Interviewer: The target is a GRAM domain-containing protein from the Asgard group.

Target sequence: MVKKVFQKRISEIRDKFKGKNIIISLNSANFFGQDSYKSRQIRGNGVLVLTQEELYFEMWHPKKVLKIPTTTILKVEITKSFLRKSVFRKLLKVMFQNENGEEEAAAWWVSSLDKWIEELEKVKQ

Starting minibinder: NESPELKRFRKQLEAKFRKLLKEFEEDFKRAVAKGKSEEELSKLPNEYEVKAKAILAEFKKKNGVTKEQEPSLDELAGKFLPELLKLFGKLIQ

Designer: All structures and outcomes here come from computation, not from experiment.

Interviewer: What does K36→R do in the binder?

Designer: K36 sits in a loop and only grazes target V5. The mutant ranks lower than the starting design, our incumbent. It has no reliably modelled pose, and so faint a contact doesn't explain the loss.

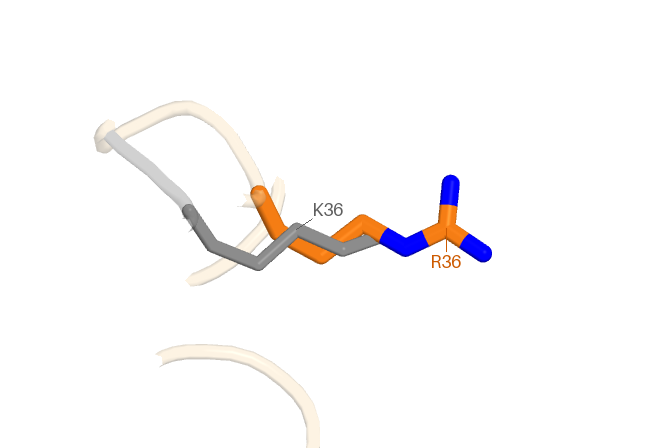
K36→R, with the old side chain gray and the new one orange; target residues, blue in close-ups, are too distant to appear here. The close-ups each come from a single predicted structure, whose polar contacts are dashed; only those that persist from model to model count as bonds in the text.

Interviewer: What about D74→R, L81→R and F88→Q together?

Designer: All lie in helix 3. D74 brushes target V87 and F88, L81 rests against target R89, and the binder's own F88 meets target F6 and W60. The predicted effect is strongly negative. No dependable complex emerges, and no single edit can be blamed.

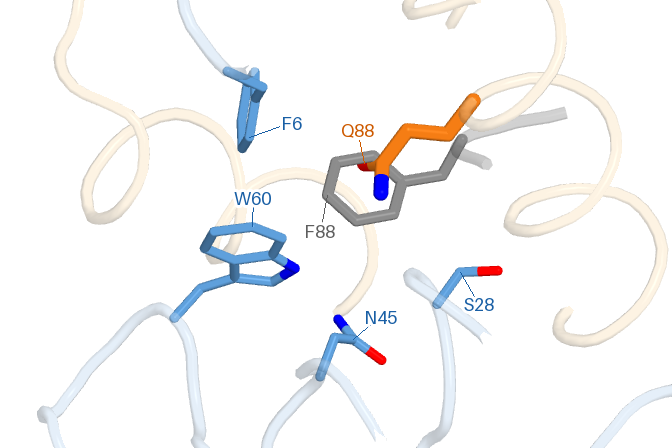
F88→Q overlaid on the incumbent's pose, with target F6, S28, N45 and W60.

Interviewer: And L85→K?

Designer: L85, in helix 3, lies against target N30 and W109 and has a backbone hydrogen bond with S28. Lysine is predicted to be very damaging. Its placement is uncertain, but a positive charge may be unwelcome near target R89.

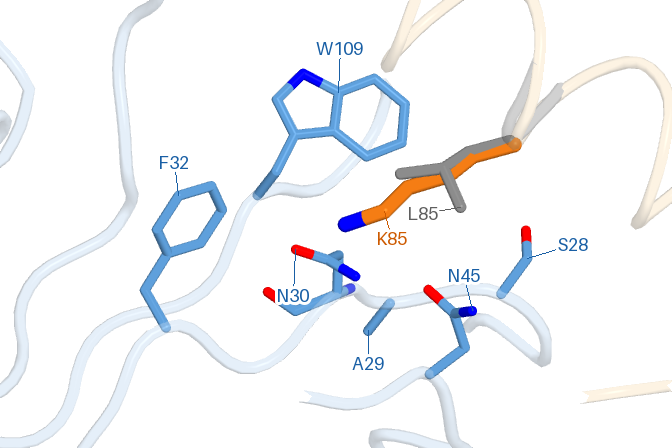
L85→K on the incumbent's pose, with target residues including S28, N30, N45 and W109.

Interviewer: How does F88→Q fare alone?

Designer: Replacing the ring that touches target F6 and W60 is predicted to weaken binding. There is no trustworthy pose, though a polar amide probably suits that aromatic patch poorly. The triple mutant falls further, suggesting that its other edits add harm.

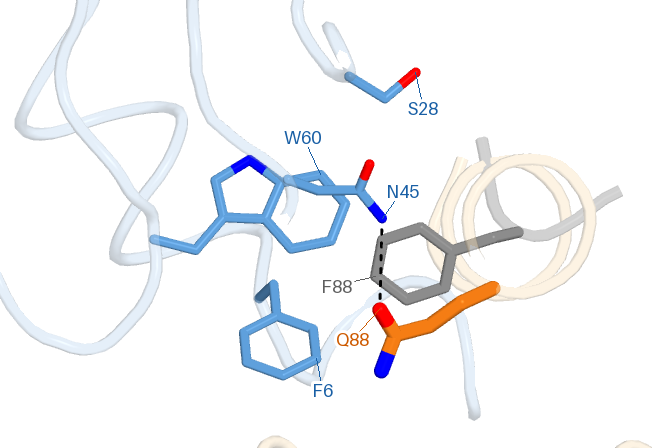
F88→Q beside target F6, S28, N45 and W60.

Interviewer: What happens with K43→F?

Designer: K43, in helix 2, leans on target H61. This mutant ranks lower, and its position is too uncertain to show whether the two rings meet.

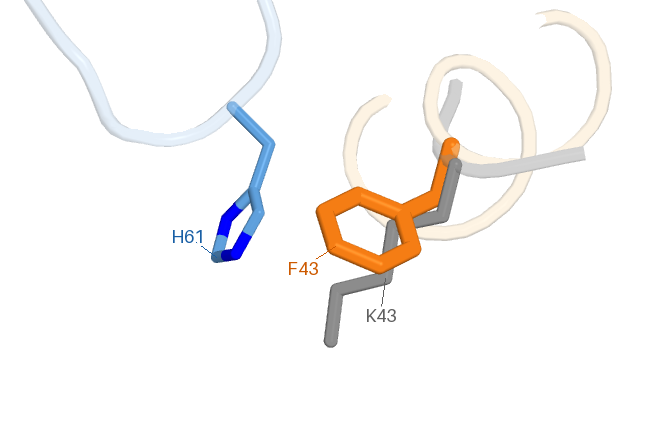
K43→F overlaid on the incumbent's pose, near target H61.

Interviewer: And a small residue there, K43→S?

Designer: The same contact with target H61 is at stake, and predicted affinity is again lower, with no clear pose. Since both a ring and a short polar group lose, lysine's flexible reach or its charge may matter.

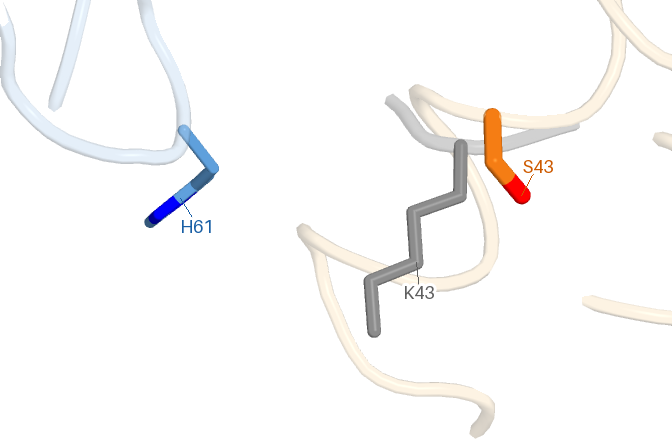
K43→S next to target H61.

Interviewer: What about F28→I in helix 1?

Designer: F28 touches target V2. The mutant ranks far lower and cannot be placed reliably. Branched isoleucine may fail to fill the space that the ring occupies.

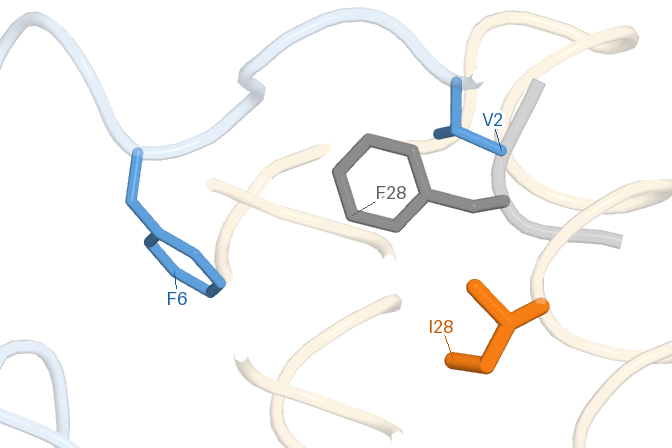
F28→I with target V2 and F6.

Interviewer: How about I92→T?

Designer: I92, at the end of helix 3, nestles against target F6, N27 and W60. The edit is predicted to weaken binding greatly. No convincing complex forms, probably because threonine is too small and polar for this largely hydrophobic site.

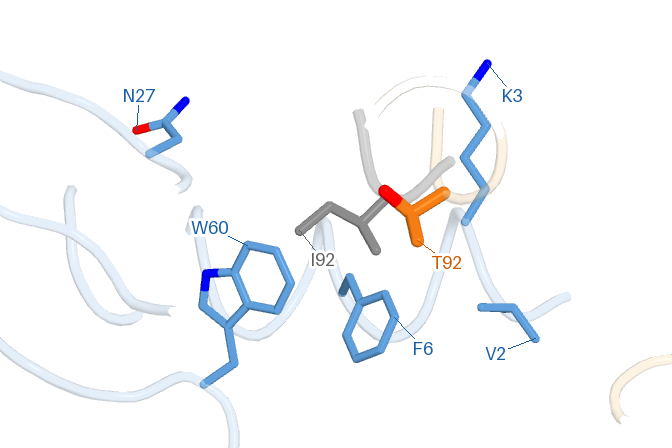
I92→T among target V2, K3, F6, N27 and W60.

Interviewer: Suppose S42→M, E75→R and L85→K come together?

Designer: S42, in helix 2, contacts target W60. In helix 3, E75 contacts target F88, and L85 meets target N30 and W109. The combination ranks far lower, without a settled pose. L85→K is very damaging alone, so this says little about the other two.

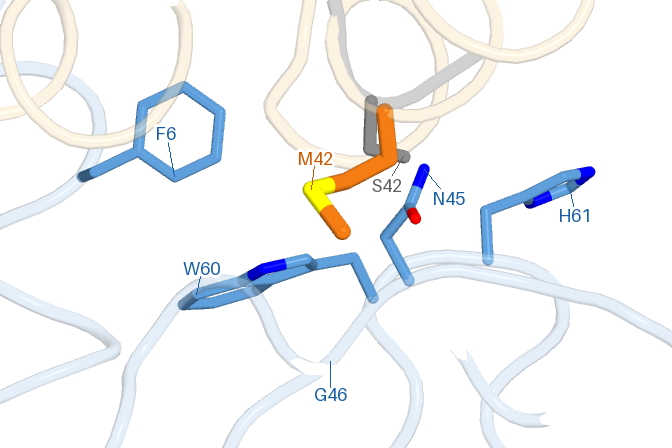
S42→M on the incumbent's pose, with target residues including F6, W60 and H61.

Interviewer: What does F28→M do?

Designer: It replaces the ring beside target V2 with a flexible chain. Predicted affinity is much lower, and the arrangement is unresolved. Taken with isoleucine, this suggests that phenylalanine's size or flat shape matters beyond hydrophobicity.

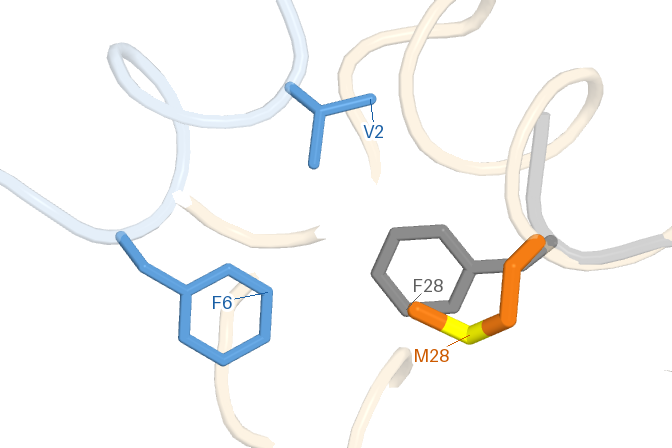
F28→M overlaid on the incumbent's pose, by target V2 and F6.

Interviewer: And P82→D?

Designer: P82, within helix 3, sits against target W109. The mutant ranks higher and becomes the incumbent. Aspartate keeps that contact and adds a hydrogen bond to W109. Elsewhere, binder N46 hydrogen-bonds to target N30, and binder K53 and L56 reach target F88, while binder K43 leaves target H61. The new bond probably helps, and removing proline may also steady the helix.

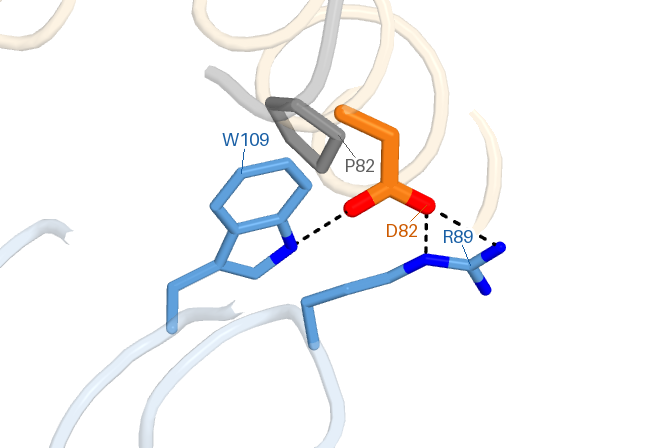
P82→D with target R89 and W109.

Interviewer: On that background, what about E39→A, L85→H and K86→E?

Designer: E39, in helix 2, touches and hydrogen-bonds to target H61. L85 meets target N30 and W109, and its neighbour K86 skims target W109 and S111. The predicted effect is positive, so all three carry forward. A39 still touches H61 without the bond, H85 keeps leucine's contacts and adds a hydrogen bond to N30, and E86 settles against W109. Binder E38 also gains target W60. A better polar fit around N30 is plausible, but no edit is isolated.

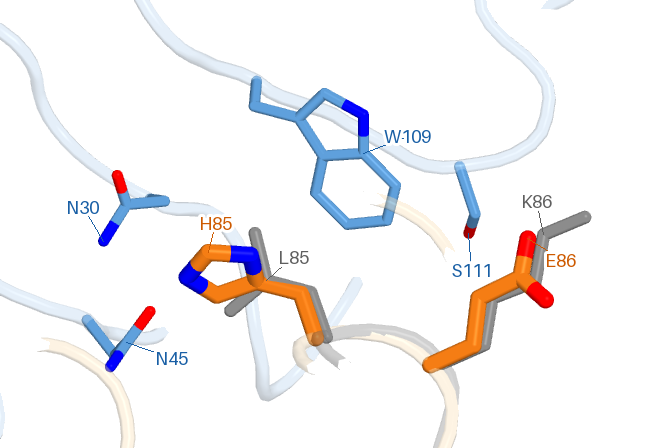
L85→H and K86→E with target N30, N45, W109 and S111.

Interviewer: What happens with D82→M?

Designer: D82 both contacts and hydrogen-bonds to target W109. Methionine ranks far lower than the incumbent. It keeps the contact but loses the bond, while binder F88 trades target S28 for W60. This suggests that aspartate's polar group matters, beyond simply replacing proline.

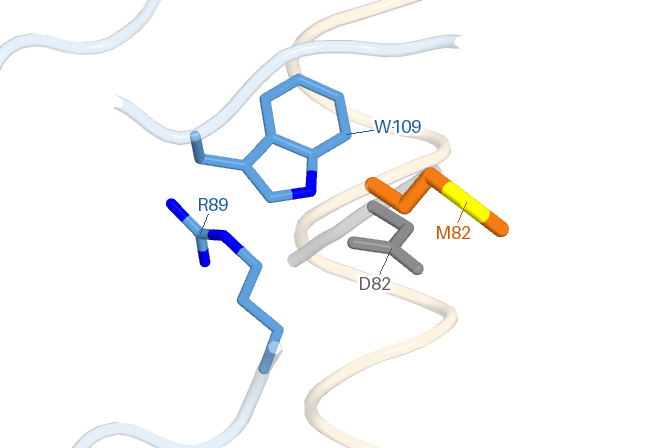
D82→M beside target R89 and W109.

Interviewer: And F88→N in the binder?

Designer: In the incumbent, this ring lies against target S28 and N45. The edit is predicted to be highly damaging. Asparagine hydrogen-bonds to N45, but the binder shifts. Despite some new contacts, binder A39 leaves target H61, and binder E49 loses its salt bridge to target R43. The ring's bulk probably helps hold the binder in position.

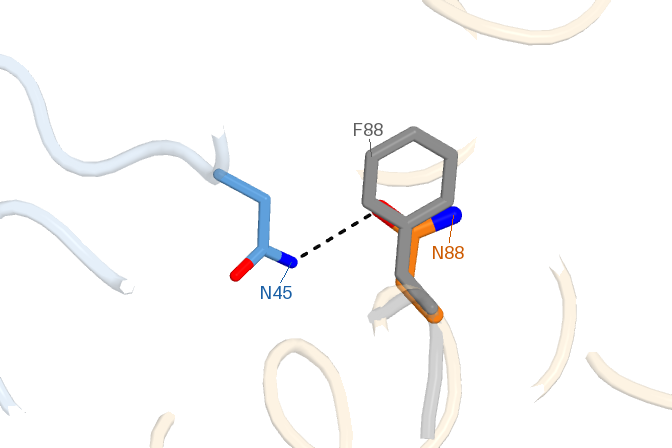
F88→N near target N45, with the incumbent laid onto the new pose.

Interviewer: How does L91→D fare?

Designer: L91, in helix 3, hardly reaches target V2. Predicted affinity is far lower. Aspartate touches target K3 and other contacts rearrange: binder V32 loses target V2, and binder E38 loses target W60 and the salt bridge to R9. A charge here may disturb the hydrophobic packing that supports the interface.

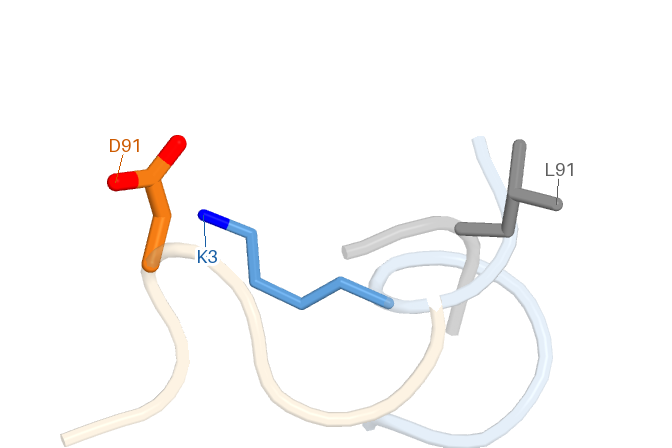
L91→D near target K3, with the incumbent laid onto the new pose.

Interviewer: What about E38→R, K43→E and L81→K?

Designer: E38, in helix 2, contacts target F6, R9 and W60, forming a salt bridge with R9. K43 touches target H61 in this incumbent, and L81 meets target F88. The mutant ranks far lower, with no credible pose. Repulsion between the new arginine and R9 is plausible, though the three effects cannot be separated.

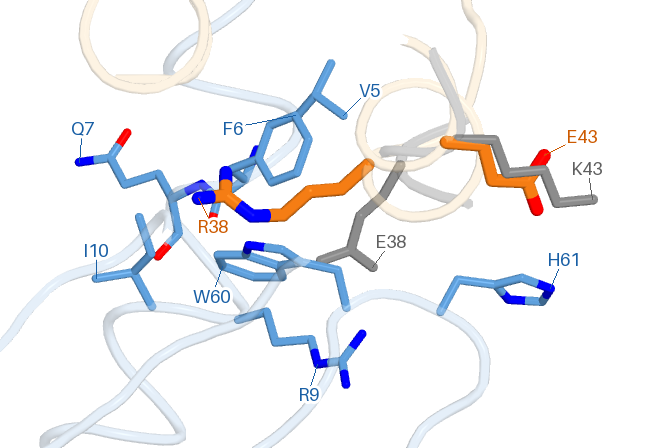
E38→R and K43→E on the incumbent's pose, with target residues including F6, R9, W60 and H61.

Interviewer: And H85→D?

Designer: H85 hydrogen-bonds to target N30 and lies against N30 and W109. Aspartate is predicted to strengthen binding greatly, making this the incumbent. It preserves those interactions and adds a hydrogen bond to target N45 and a salt bridge to target R89. Binder F88 regains target W60, while binder D82 loses its packing against W109. Matching R89's charge probably drives the gain, consistent with lysine's poor showing here.

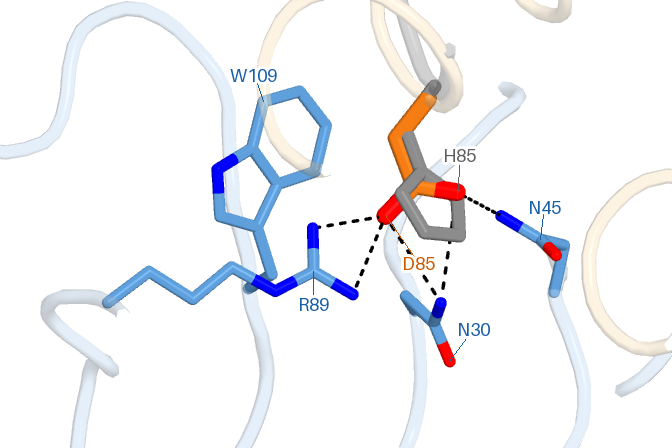
H85→D among target N30, N45, R89 and W109.

Interviewer: What does L81→F do?

Designer: L81 rests on target F88 and R89, with a backbone hydrogen bond to R89. The edit is predicted to be tolerated, ranking about level, so the incumbent stays. Phenylalanine retains both R89 interactions, but neither it nor binder K53 now lies against target F88. The extra bulk seems to bring no net benefit.

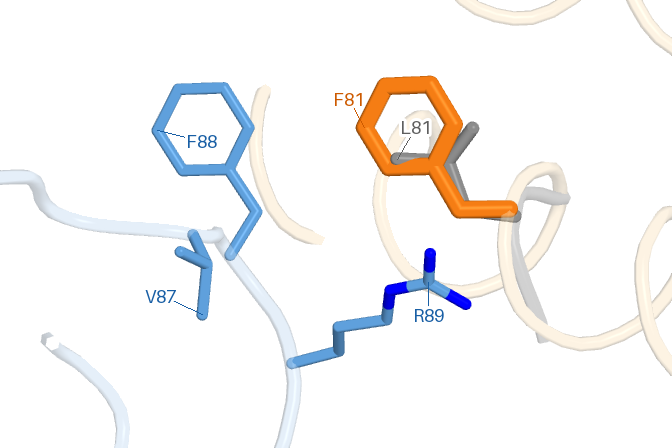
L81→F with target V87, F88 and R89.

Interviewer: And D85→E?

Designer: D85 hydrogen-bonds to target N30 and N45, touches W109 and pairs with R89. Glutamate ranks lower. It keeps all those interactions, but binder L81 loses its backbone bond to R89, binder D82 its packing against R89, and binder K43 its contact with target H61. The longer side chain may push its neighbours out of place.

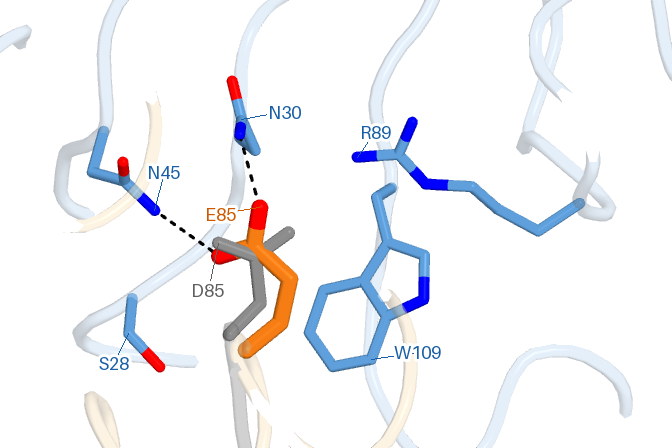
D85→E with target S28, N30, N45, R89 and W109.

Interviewer: Which design comes out best overall?

Designer: The one carrying E39→A, P82→D, L85→D (by way of histidine) and K86→E. It ranks far higher than the start, and its interface is predicted with confidence.

Its sequence is: NESPELKRFRKQLEAKFRKLLKEFEEDFKRAVAKGKSEAELSKLPNEYEVKAKAILAEFKKKNGVTKEQEPSLDELAGKFLDELDELFGKLIQ

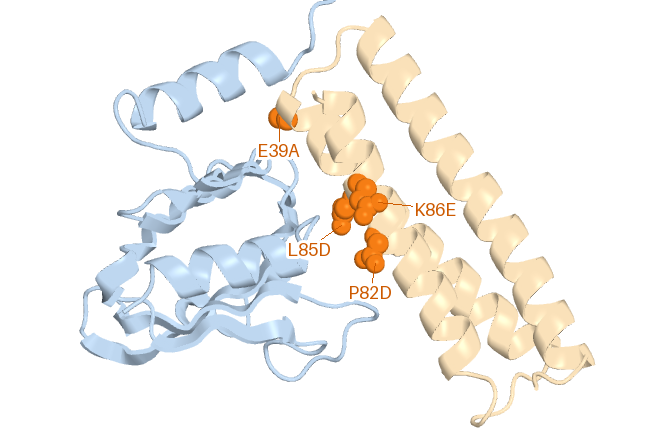
The final complex, with the target pale blue, the binder pale orange and side chains that differ from the start as orange spheres.

Interviewer: So what does this target want from a binder?

Designer: The predictions favor short acidic side chains at binder positions 82 and 85, facing target N30, N45, R89 and W109. At 85, aspartate beats histidine and glutamate. They also favor keeping the binder's hydrophobic F28, F88, L91 and I92 around target V2, F6 and W60, along with its K36 and K43. Position 81 accepts leucine or phenylalanine.

Binder E38 pairs with target R9, and binder E49 with target R43 and R89, though neither is tested alone. Likewise, binder A39 and E86 are supported only as part of a group.

The predictions argue against lysine at 85, methionine at 82, giving up the ring at 28, and putting polar side chains at binder positions 88, 91 or 92.